An arginine near the N-terminus of MqsR, a motility quorum-sensing regulator from Chromatiales, marked the site examined here. The binder was an antibody Fv. Nothing was tested at the bench: all structures and changes in binding were computed.

Target sequence, possibly one domain of the protein: MVSNERFASACRDTPSYALSRVIELAKTGRVRYAGSRVQRDVENLAYRPEDVHRCLASLNACHFHRSEQYEPSGPWFDVYHVRYAGPADAVDELYVKLKLGPNCLVVVLASFHRER

Starting design: VH: EVQLLESGGGLVQPGGSLRLSCAASGFTFSSYAMSWVRQAPGKGLEWVSSISPFGGFTYYADSVKGRFTISRDNSKNTLYLQMNSLRAEDTAVYYCARYGPYGGGPKITPPVWGQGTTVTVSS VL: QAVLTQPASLSASPGASASLTCTLRSGISVGNFDIYWYQQKPGSPPQYLLRYYSDSDKQQGSGVPSRFSGSKDASANAGILLISGLQSEDEADYYCMILYGNRRVFGGGTKLTVL

Modelled complex:
């Protein structure tokens, strides 16, 4: 059982990862889920992988919320609030948290869910 | 020019309610997260609440959680703060602020503050 | 313990420099935070001055004179606002702010007197 309820040790109003690289990787399907909670949240939205990729590819600077670091010297995660028209013809507002993997070759998706 | 104009402050008894409004102009309102910040008389600044550009995510200081509700109407370029169960310690000037970390350009958009509206909670 | 600590007051002469500190509590490191600075004159709302993260990652507020600058003192775990060439109009309250968790946390403010 892994607890992820820690507060960020630091936050920034500046993204840690180039948005253009995130978009490029999303368009080519180079997206990995950080854990099973992300997978369940995507399934609970009834989203397919291509919905996740299209949502990430639709990000722009105005969606950026903040960058968060949870451990000293640990990785930074960029958080976005984005609207996406899901498969049920409903517009979702989604909490999206991500980082880039080693050498910026893959998007590692750490959160992808609605507010309750 | 970017402008934020707060209204709706006034004198209210403890336990009462008020709704503050903030009219925004000079920028694409729906692209920015918005915040309320307050300042009690003779005291420093205290962050109160923030809301995402589309309104789906809201954040509150512990001191107001459960009593205050932040909202926005992007079609009217207006930010709101519904304040319920008001207490004497809620007495302050309430400022509307645009804290968007990145406003659609290559640079970080600097914070913008309104002129404030005064809320007094007194018997 | 307060997250941010600022001295309550500071005095300096016209033409001199003032160094205003914003000290982070133990357990968090100034190197990981953007330090925002605001000026507030009596009867007016706060005005954004600048943000400092590093020498290569900083921002001057629109219309803010270059005599205002930010820095950090890592050994003191503090953000620094430097005001050089002090003018009488610089007499004001100065607040620092950081993003901490889901919150925007302000310091208690420093009243700068120019005499």
């Amino acid at each position: 059982m892994v607890s992820n309820e820690r507060f960020a040790s630091a936050c920034r109003d500046t993204p840690s990862y180039a948005l253009s690289r995130v978009i490029e990787l999303a368009k080519t399907g180079r997206v990995r889920y950080a854990g099973s909670r992300v997978q369940r949240d995507v399934e609970n939205l009834a989203y397919r992988p291509e919905d996740v990729h299209r949502c990430l590819a639709s990000l722009n600077a105005c969606h950026f919320h903040r960058s968060e670091q949870y451990e000293p010297s640990g990785p930074w995660f960029d958080v976005y609030h984005v609207r996406y028209a899901g498969p049920a013809d409903a517009v979702d507002e989604l909490y999206v948290k991500l980082k880039l993997g080693p050498n910026c070759l893959v998007v590692v998706l750490a959160s992808f869910h609605r507010e309750r | 020019e970017v402008q934020l104009l707060e209204s709706g402050g006034g004198l209210v008894q403890p336990g009462g309610s008020l709704r503050l409004s903030c009219a925004a102009s000079g920028f694409t309102f729906s692209s920015y997260a918005m915040s309320w910040v307050r300042q009690a008389p003779g005291k420093g600044l205290e962050w109160v609440s923030s809301i995402s550009p589309f309104g789906g995510f809201t954040y509150y200081a512990d001191s107001v959680k459960g009593r205050f509700t932040i909202s926005r109407d992007n079609s009217k370029n207006t930010l709101y703060l519904q304040m319920n169960s008001l207490r004497a310690e809620d007495t302050a000037v309430y400022y509307c602020a645009r804290y968007g970390p990145y406003g659609g350009g290559p640079k970080i958009t600097p914070p913008v503050w309104g002129q404030g509206t005064t809320v007094t909670v007194s018997s | 313990q307060a997250v941010l600590t600022q001295p309550a007051s500071l005095s300096a002469s016209p033409g001199a420099s003032a160094s205003l500190t914003c000290t982070l509590r133990s357990g968090i490191s100034v190197g990981n935070f953007d330090i925002y600075w605001y000026q507030q004159k009596p009867g007016s709302p706060p005005q954004y001055l600048l943000r400092y993260y590093s020498d290569s990652d900083k921002q001057q507020g629109s219309g803010v004179p270059s005599r205002f600058s930010g820095s950090k003192d890592a050994s003191a775990n503090a953000g620094i606002l430097l005001i050089s060439g002090l003018q009488s109009e610089d007499e004001a309250d100065y607040y620092c702010m950081i993003l901490y968790g889901n919150r925007r946390v302000f310091g208690g403010g420093t009243k700068l007197t120019v005499l």

Numbering runs sequentially along each chain. Binder residues are always labelled heavy or light, and all others belong to the target.

That arginine, Arg12, lay on a strand, packed against light Tyr53 and formed salt bridges with light Asp34 and light Asp57. The heavy chain's CDR-H3 covered Thr14, Ala61 and Phe64, while CDR-H2 rested on the strands around His81. Each round was made from, and compared with, the best design so far, called the reference.

## Round 1: heavy S31V, light Y36R

Heavy Ser31 in CDR-H1 had rested against Cys62, and light Tyr36 in CDR-L1 had hydrogen-bonded to Asp13. With valine and arginine in their places, predicted binding was much weaker. No reliable bound structure emerged, so neither mutation could be singled out.

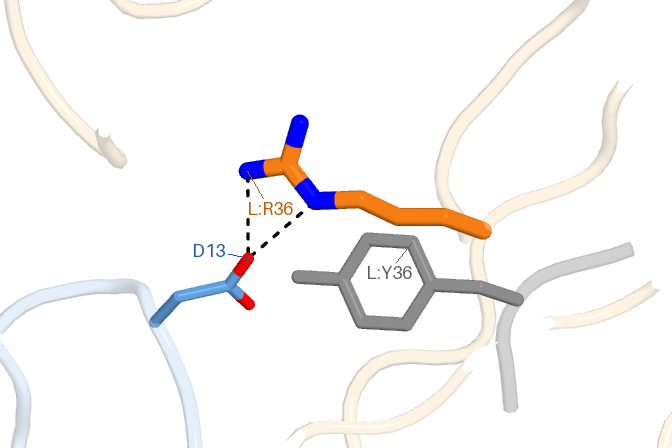
Light Y36R beside Asp13, with the old side chain gray, the new one orange and the target blue. Here and below, any dashes link polar atoms that lie close in one sampled model; the description keeps to bonds found in a majority of the models.

## Round 2: heavy G103L/T109N

Neither heavy Gly103 nor heavy Thr109, both in CDR-H3, had touched the target consistently. Predicted affinity rose sharply, and this variant became the reference.

Heavy Leu103 only grazed Ala61, and heavy Asn109 made no lasting contact, but the binder shifted. Heavy Ser52 left His81 to hydrogen-bond with Glu115, while heavy Pro53 and heavy Phe54 settled against His81. The gain may have come from this reseating of CDR-H2, though each mutation's share was unknown.

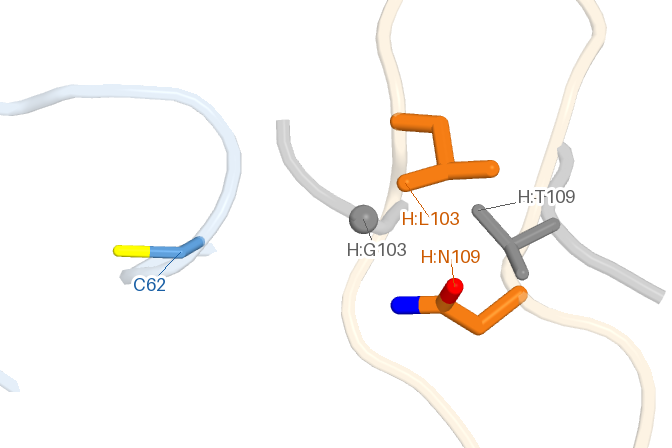
Heavy G103L/T109N, shown with Cys62.

## Round 3: heavy F54Y

In CDR-H2, heavy Phe54 lay among His81, Val82, Arg83, Glu93 and Glu115, its backbone hydrogen-bonding to Glu115 and Arg116. Adding a hydroxyl to its ring was computed to be strongly unfavorable. The variant could not be placed with confidence; perhaps the site offered the hydroxyl neither room nor a partner.

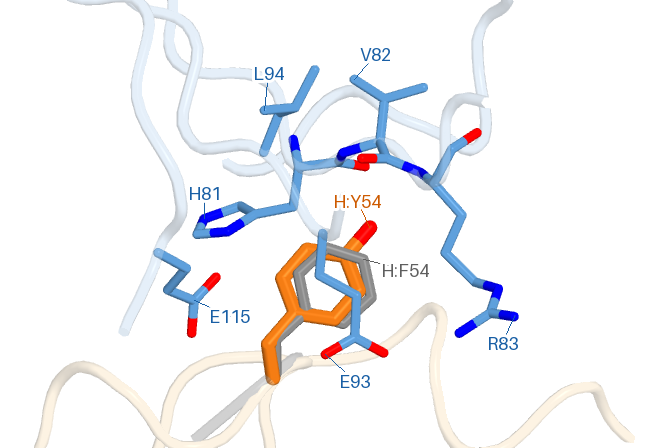
Heavy F54Y laid onto the earlier pose, with His81, Val82, Arg83, Glu93 and Glu115.

## Round 4: heavy P53S/Y99G

Heavy Pro53 in CDR-H2 leaned on His81, whereas heavy Tyr99 in CDR-H3 had no regular target partner. Computed binding went down steeply, and the arrangement of the complex was uncertain. Both mutations could have loosened their loops, but their effects were not separated.

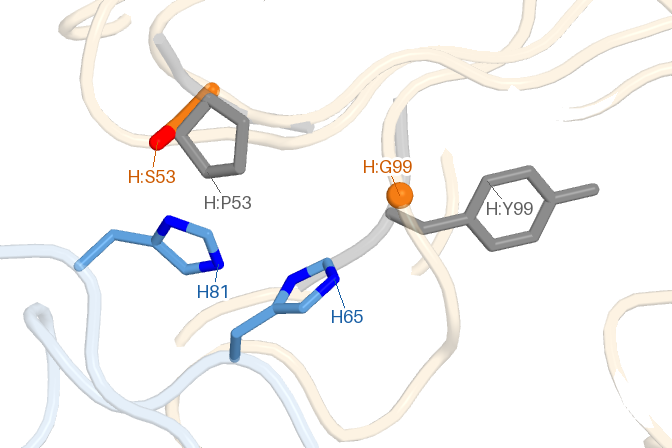
Heavy P53S/Y99G laid onto the earlier pose, with His65 and His81.

## Round 5: heavy P101Q

Glutamine replaced heavy Pro101, a CDR-H3 residue in contact with Cys62. The mutation was predicted to be helpful and was carried forward.

Heavy Gln101 kept that contact and hydrogen-bonded to the backbone of Ala61 and Phe64, while light Asn102 gained a bond to the Arg6 backbone. Proline cannot donate hydrogen bonds, so glutamine probably suited this exposed main chain better.

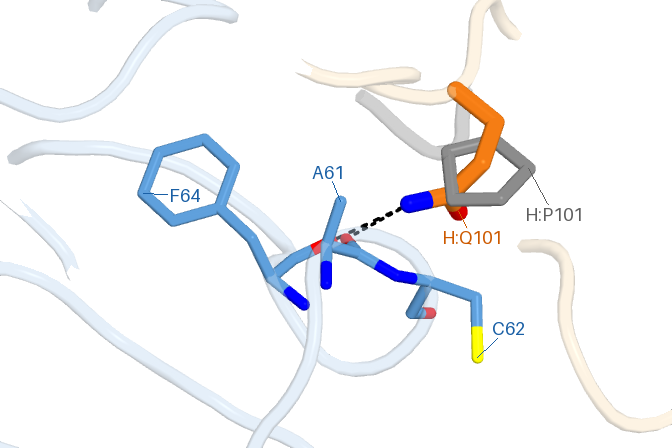
Heavy P101Q with Ala61, Cys62 and Phe64.

## Round 6: heavy F57T, light Y53L

Two aromatic residues were exchanged: heavy Phe57 in CDR-H2, which touched Asn4, Tyr95 and Glu115, and light Tyr53 in CDR-L2, which lay against Arg12. Predicted affinity fell greatly, and no dependable pose was found. Lost ring packing at either position was a plausible cause.

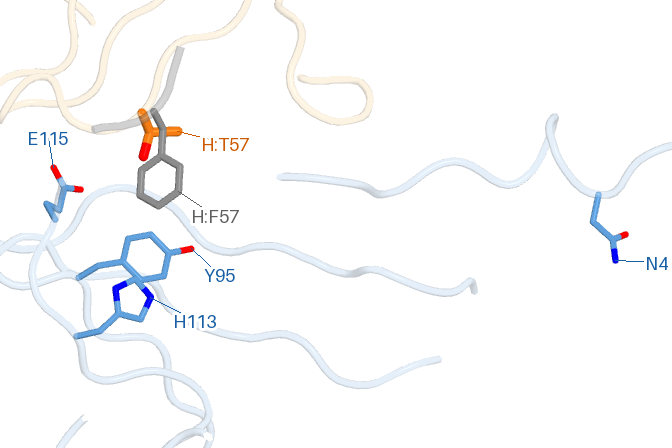
Heavy F57T with Asn4, Tyr95, His113 and Glu115.

## Round 7: heavy Y102D, light N102K

Heavy Tyr102 in CDR-H3 spanned Thr14, Pro15, Ala61 and Phe64, and light Asn102 in CDR-L3 bonded to the Arg6 backbone. Making both charged was predicted to be very harmful.

Heavy Asp102 hydrogen-bonded to Asp13 and Thr14 but no longer reached Ala61 or Phe64. Light Lys102 paired with Glu68 but approached the positive Arg66. Lost packing, repulsion or both may have outweighed the new polar contacts.

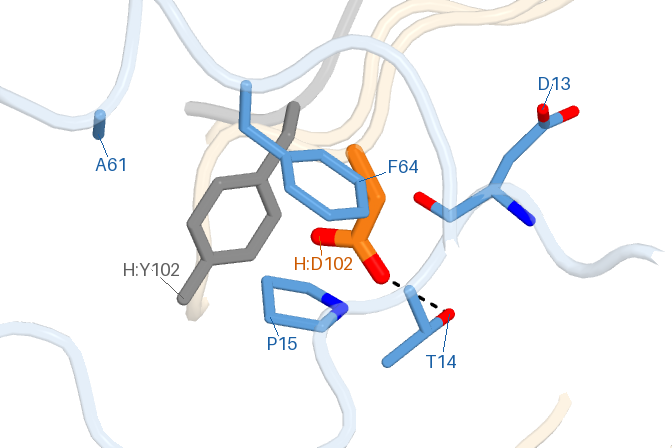
Heavy Y102D with Asp13, Thr14, Pro15, Ala61 and Phe64.

## Round 8: light Y53K

Light Tyr53, the ring against Arg12, was now changed alone, to lysine. Predicted binding was far weaker.

The lysine still touched Arg12, bringing like charges together. The salt bridge from light Asp34 disappeared, as did the bonds from heavy Gln101 to Ala61 and Phe64. Arg12 seemed to prefer an aromatic neighbor, consistent with round 6, and repulsion probably added to the cost.

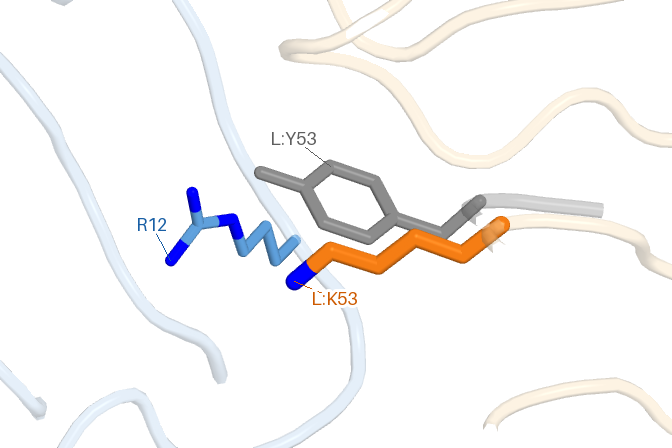
Light Y53K beside Arg12.

## Round 9: light G101N

Light Gly101 in CDR-L3 shared a main-chain hydrogen bond with Ala8. Asparagine there was predicted to be harmless but offered no clear gain, so the reference stood. The bond survived and packing against Phe7 was added, possibly offset by light Asn102 releasing Arg6.

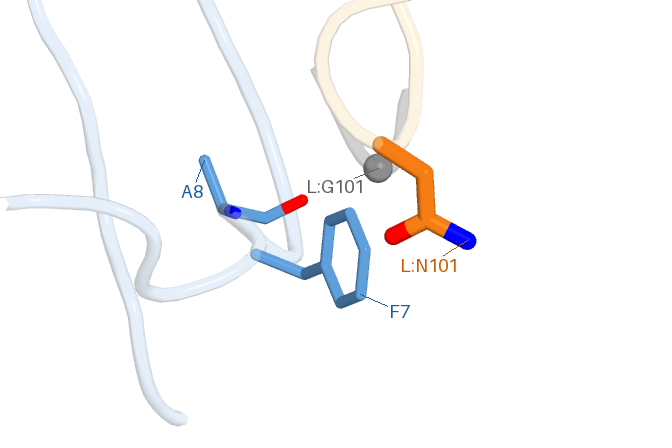
Light G101N with Phe7 and Ala8.

## Round 10: heavy G56Y/Y102K

The backbone of heavy Gly56 in CDR-H2 bonded to Glu115, and heavy Tyr102 covered Thr14, Pro15, Ala61 and Phe64. The pair of mutations was computed to be highly unfavorable, with no trustworthy structure to inspect. Crowding in the CDR-H2 turn was one possible cause; removal of the CDR-H3 ring, as in round 7, was another.

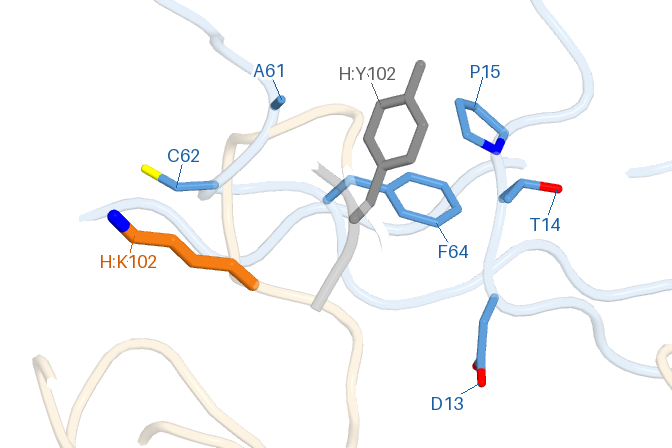
Heavy Y102K laid onto the earlier pose, with Thr14, Pro15, Ala61 and Phe64.

## Round 11: light Y36R/Y100S

Light Tyr36 hydrogen-bonded to Asp13, while light Tyr100 in CDR-L3 lay against Phe7 and Ser9. Predicted affinity fell when both were replaced.

Light Arg36 formed a salt bridge with Asp13, but light Ser100 merely brushed Ser9. Light Asp34 lost its bridge to Arg12 and neared the like-charged Asp13, and heavy Gln101 lost its bonds to Ala61 and Phe64. The new ion pair apparently did not compensate for the other changes.

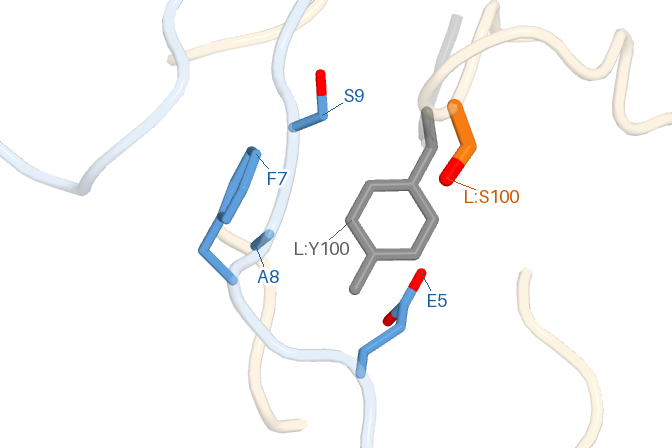
Light Y100S with Glu5, Phe7, Ala8 and Ser9.

## Round 12: light Y36K/G101F

Light Tyr36, the partner of Asp13, became lysine, and light Gly101, bonded to Ala8, became phenylalanine. Computed binding was essentially unchanged, and neither mutation was kept.

Light Lys36 paired with Asp13, while light Phe101 retained the Ala8 bond and covered Phe7 and Ser9. Light Asp34 and heavy Gln101 lost the same bonds as in round 11, so those losses alone did not explain that result. Having a ring against Phe7 and Ser9 may have made the difference.

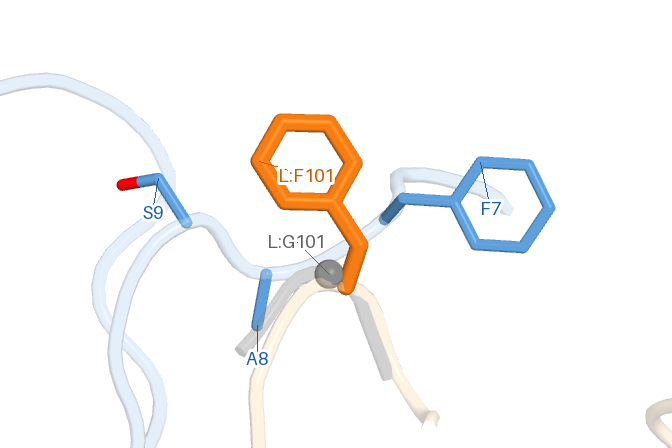
Light G101F with Phe7, Ala8 and Ser9.

## Round 13: heavy F54W

Tryptophan replaced heavy Phe54, which nestled among His81, Val82, Arg83, Glu93 and Glu115. Computed binding went down by a wide margin.

The new ring touched only Arg83 and Glu93, and both heavy Ser52 and heavy Gly55 lost their hydrogen bonds to Glu115. Together with round 3, this suggested a site that fitted phenylalanine and resisted anything larger.

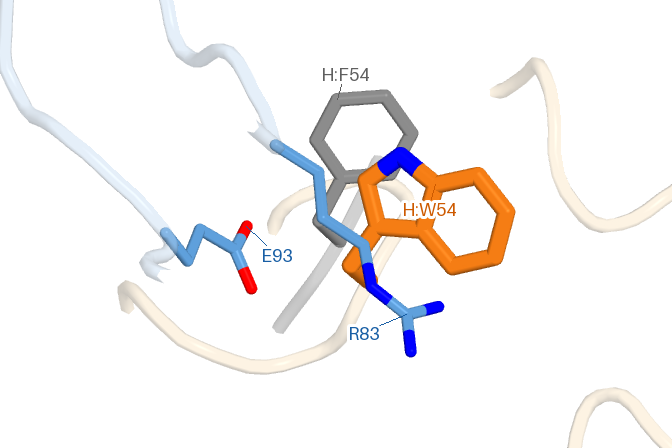
Heavy F54W with Arg83 and Glu93, the old binder laid onto the new pose.

## Round 14: heavy P106G, light N32R

Heavy Pro106 in CDR-H3 had no persistent target contact, and light Asn32 in CDR-L1 only skimmed Ala10, Arg12, Gln69 and Trp76. Predicted binding was stronger, and both mutations entered the reference.

Light Arg32 hydrogen-bonded to Ser9 and Gln69 and lay along Ser9, Ala10 and Pro72. Its reach offered a likely explanation, although heavy Gly106, still without a steady contact, could have contributed through loop shape.

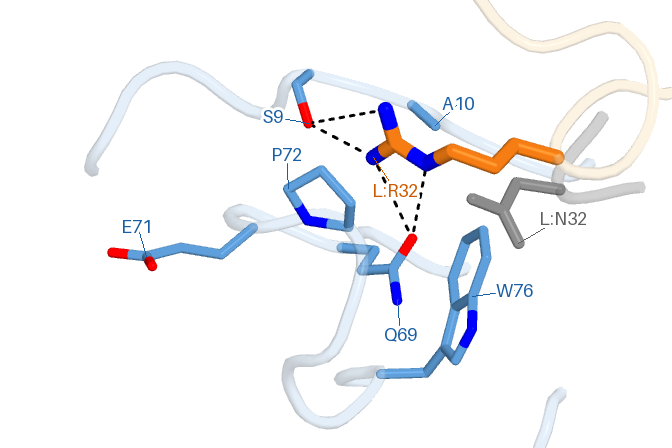
Light N32R with Ser9, Ala10, Gln69, Glu71, Pro72 and Trp76.

## Round 15: light D57Y

Light Asp57 in CDR-L2 formed a salt bridge with Arg12. Tyrosine in its place was predicted to be harmful. The ring rested on Thr14 instead, and light Asp34 also lost its bridge to Arg12 and drew close to Asp13. Leaving the arginine without its acidic partners probably cost more than the packing returned.

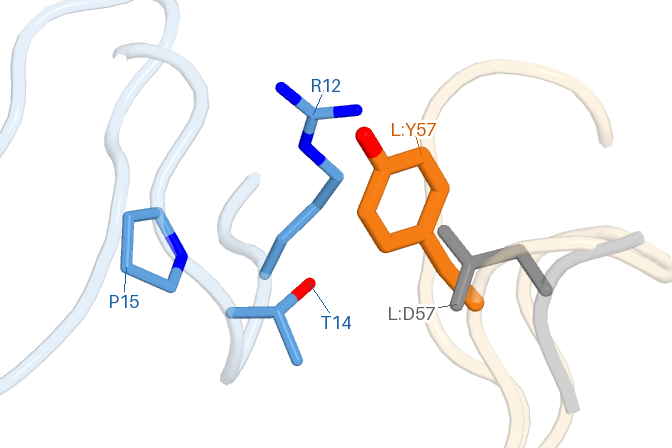
Light D57Y with Arg12, Thr14 and Pro15.

## The resulting design

The round 14 variant ranked highest, carrying heavy P101Q/G103L/P106G/T109N and light N32R. Its predicted binding was much stronger than that of the starting design, and its interface was modelled with confidence.

Final design: VH: EVQLLESGGGLVQPGGSLRLSCAASGFTFSSYAMSWVRQAPGKGLEWVSSISPFGGFTYYADSVKGRFTISRDNSKNTLYLQMNSLRAEDTAVYYCARYGQYLGGGKINPPVWGQGTTVTVSS VL: QAVLTQPASLSASPGASASLTCTLRSGISVGRFDIYWYQQKPGSPPQYLLRYYSDSDKQQGSGVPSRFSGSKDASANAGILLISGLQSEDEADYYCMILYGNRRVFGGGTKLTVL

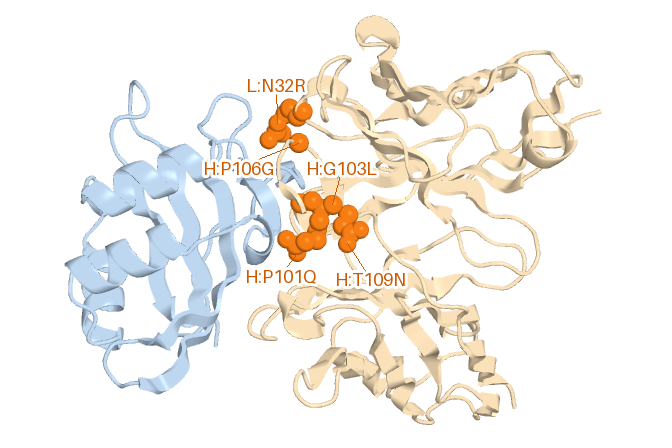
The whole final complex, with the target pale blue, the binder pale orange and side chains that differ from the start as orange spheres.

## What the predictions favored

Around Arg12, the predictions favored an aromatic ring at light 53 and an acid at light 57, with light Asp34 also pairing with the arginine. Lysine at light 53 and tyrosine at light 57 were each unfavorable alone.

Near His81, they favored phenylalanine at heavy 54, within a CDR-H2 loop that hydrogen-bonded to Glu115. Along Ala61 to Phe64, they favored glutamine at heavy 101, able to bond to the target backbone. Rings at heavy 57, heavy 102 and light 100, the long arginine at light 32 and the other retained CDR-H3 mutations were supported only by paired changes. Light 101 tolerated larger side chains without predicted gain.

The clearest things to avoid, by these predictions, were enlarging heavy Phe54, placing positive charge against Arg12 and removing that arginine's acidic partners.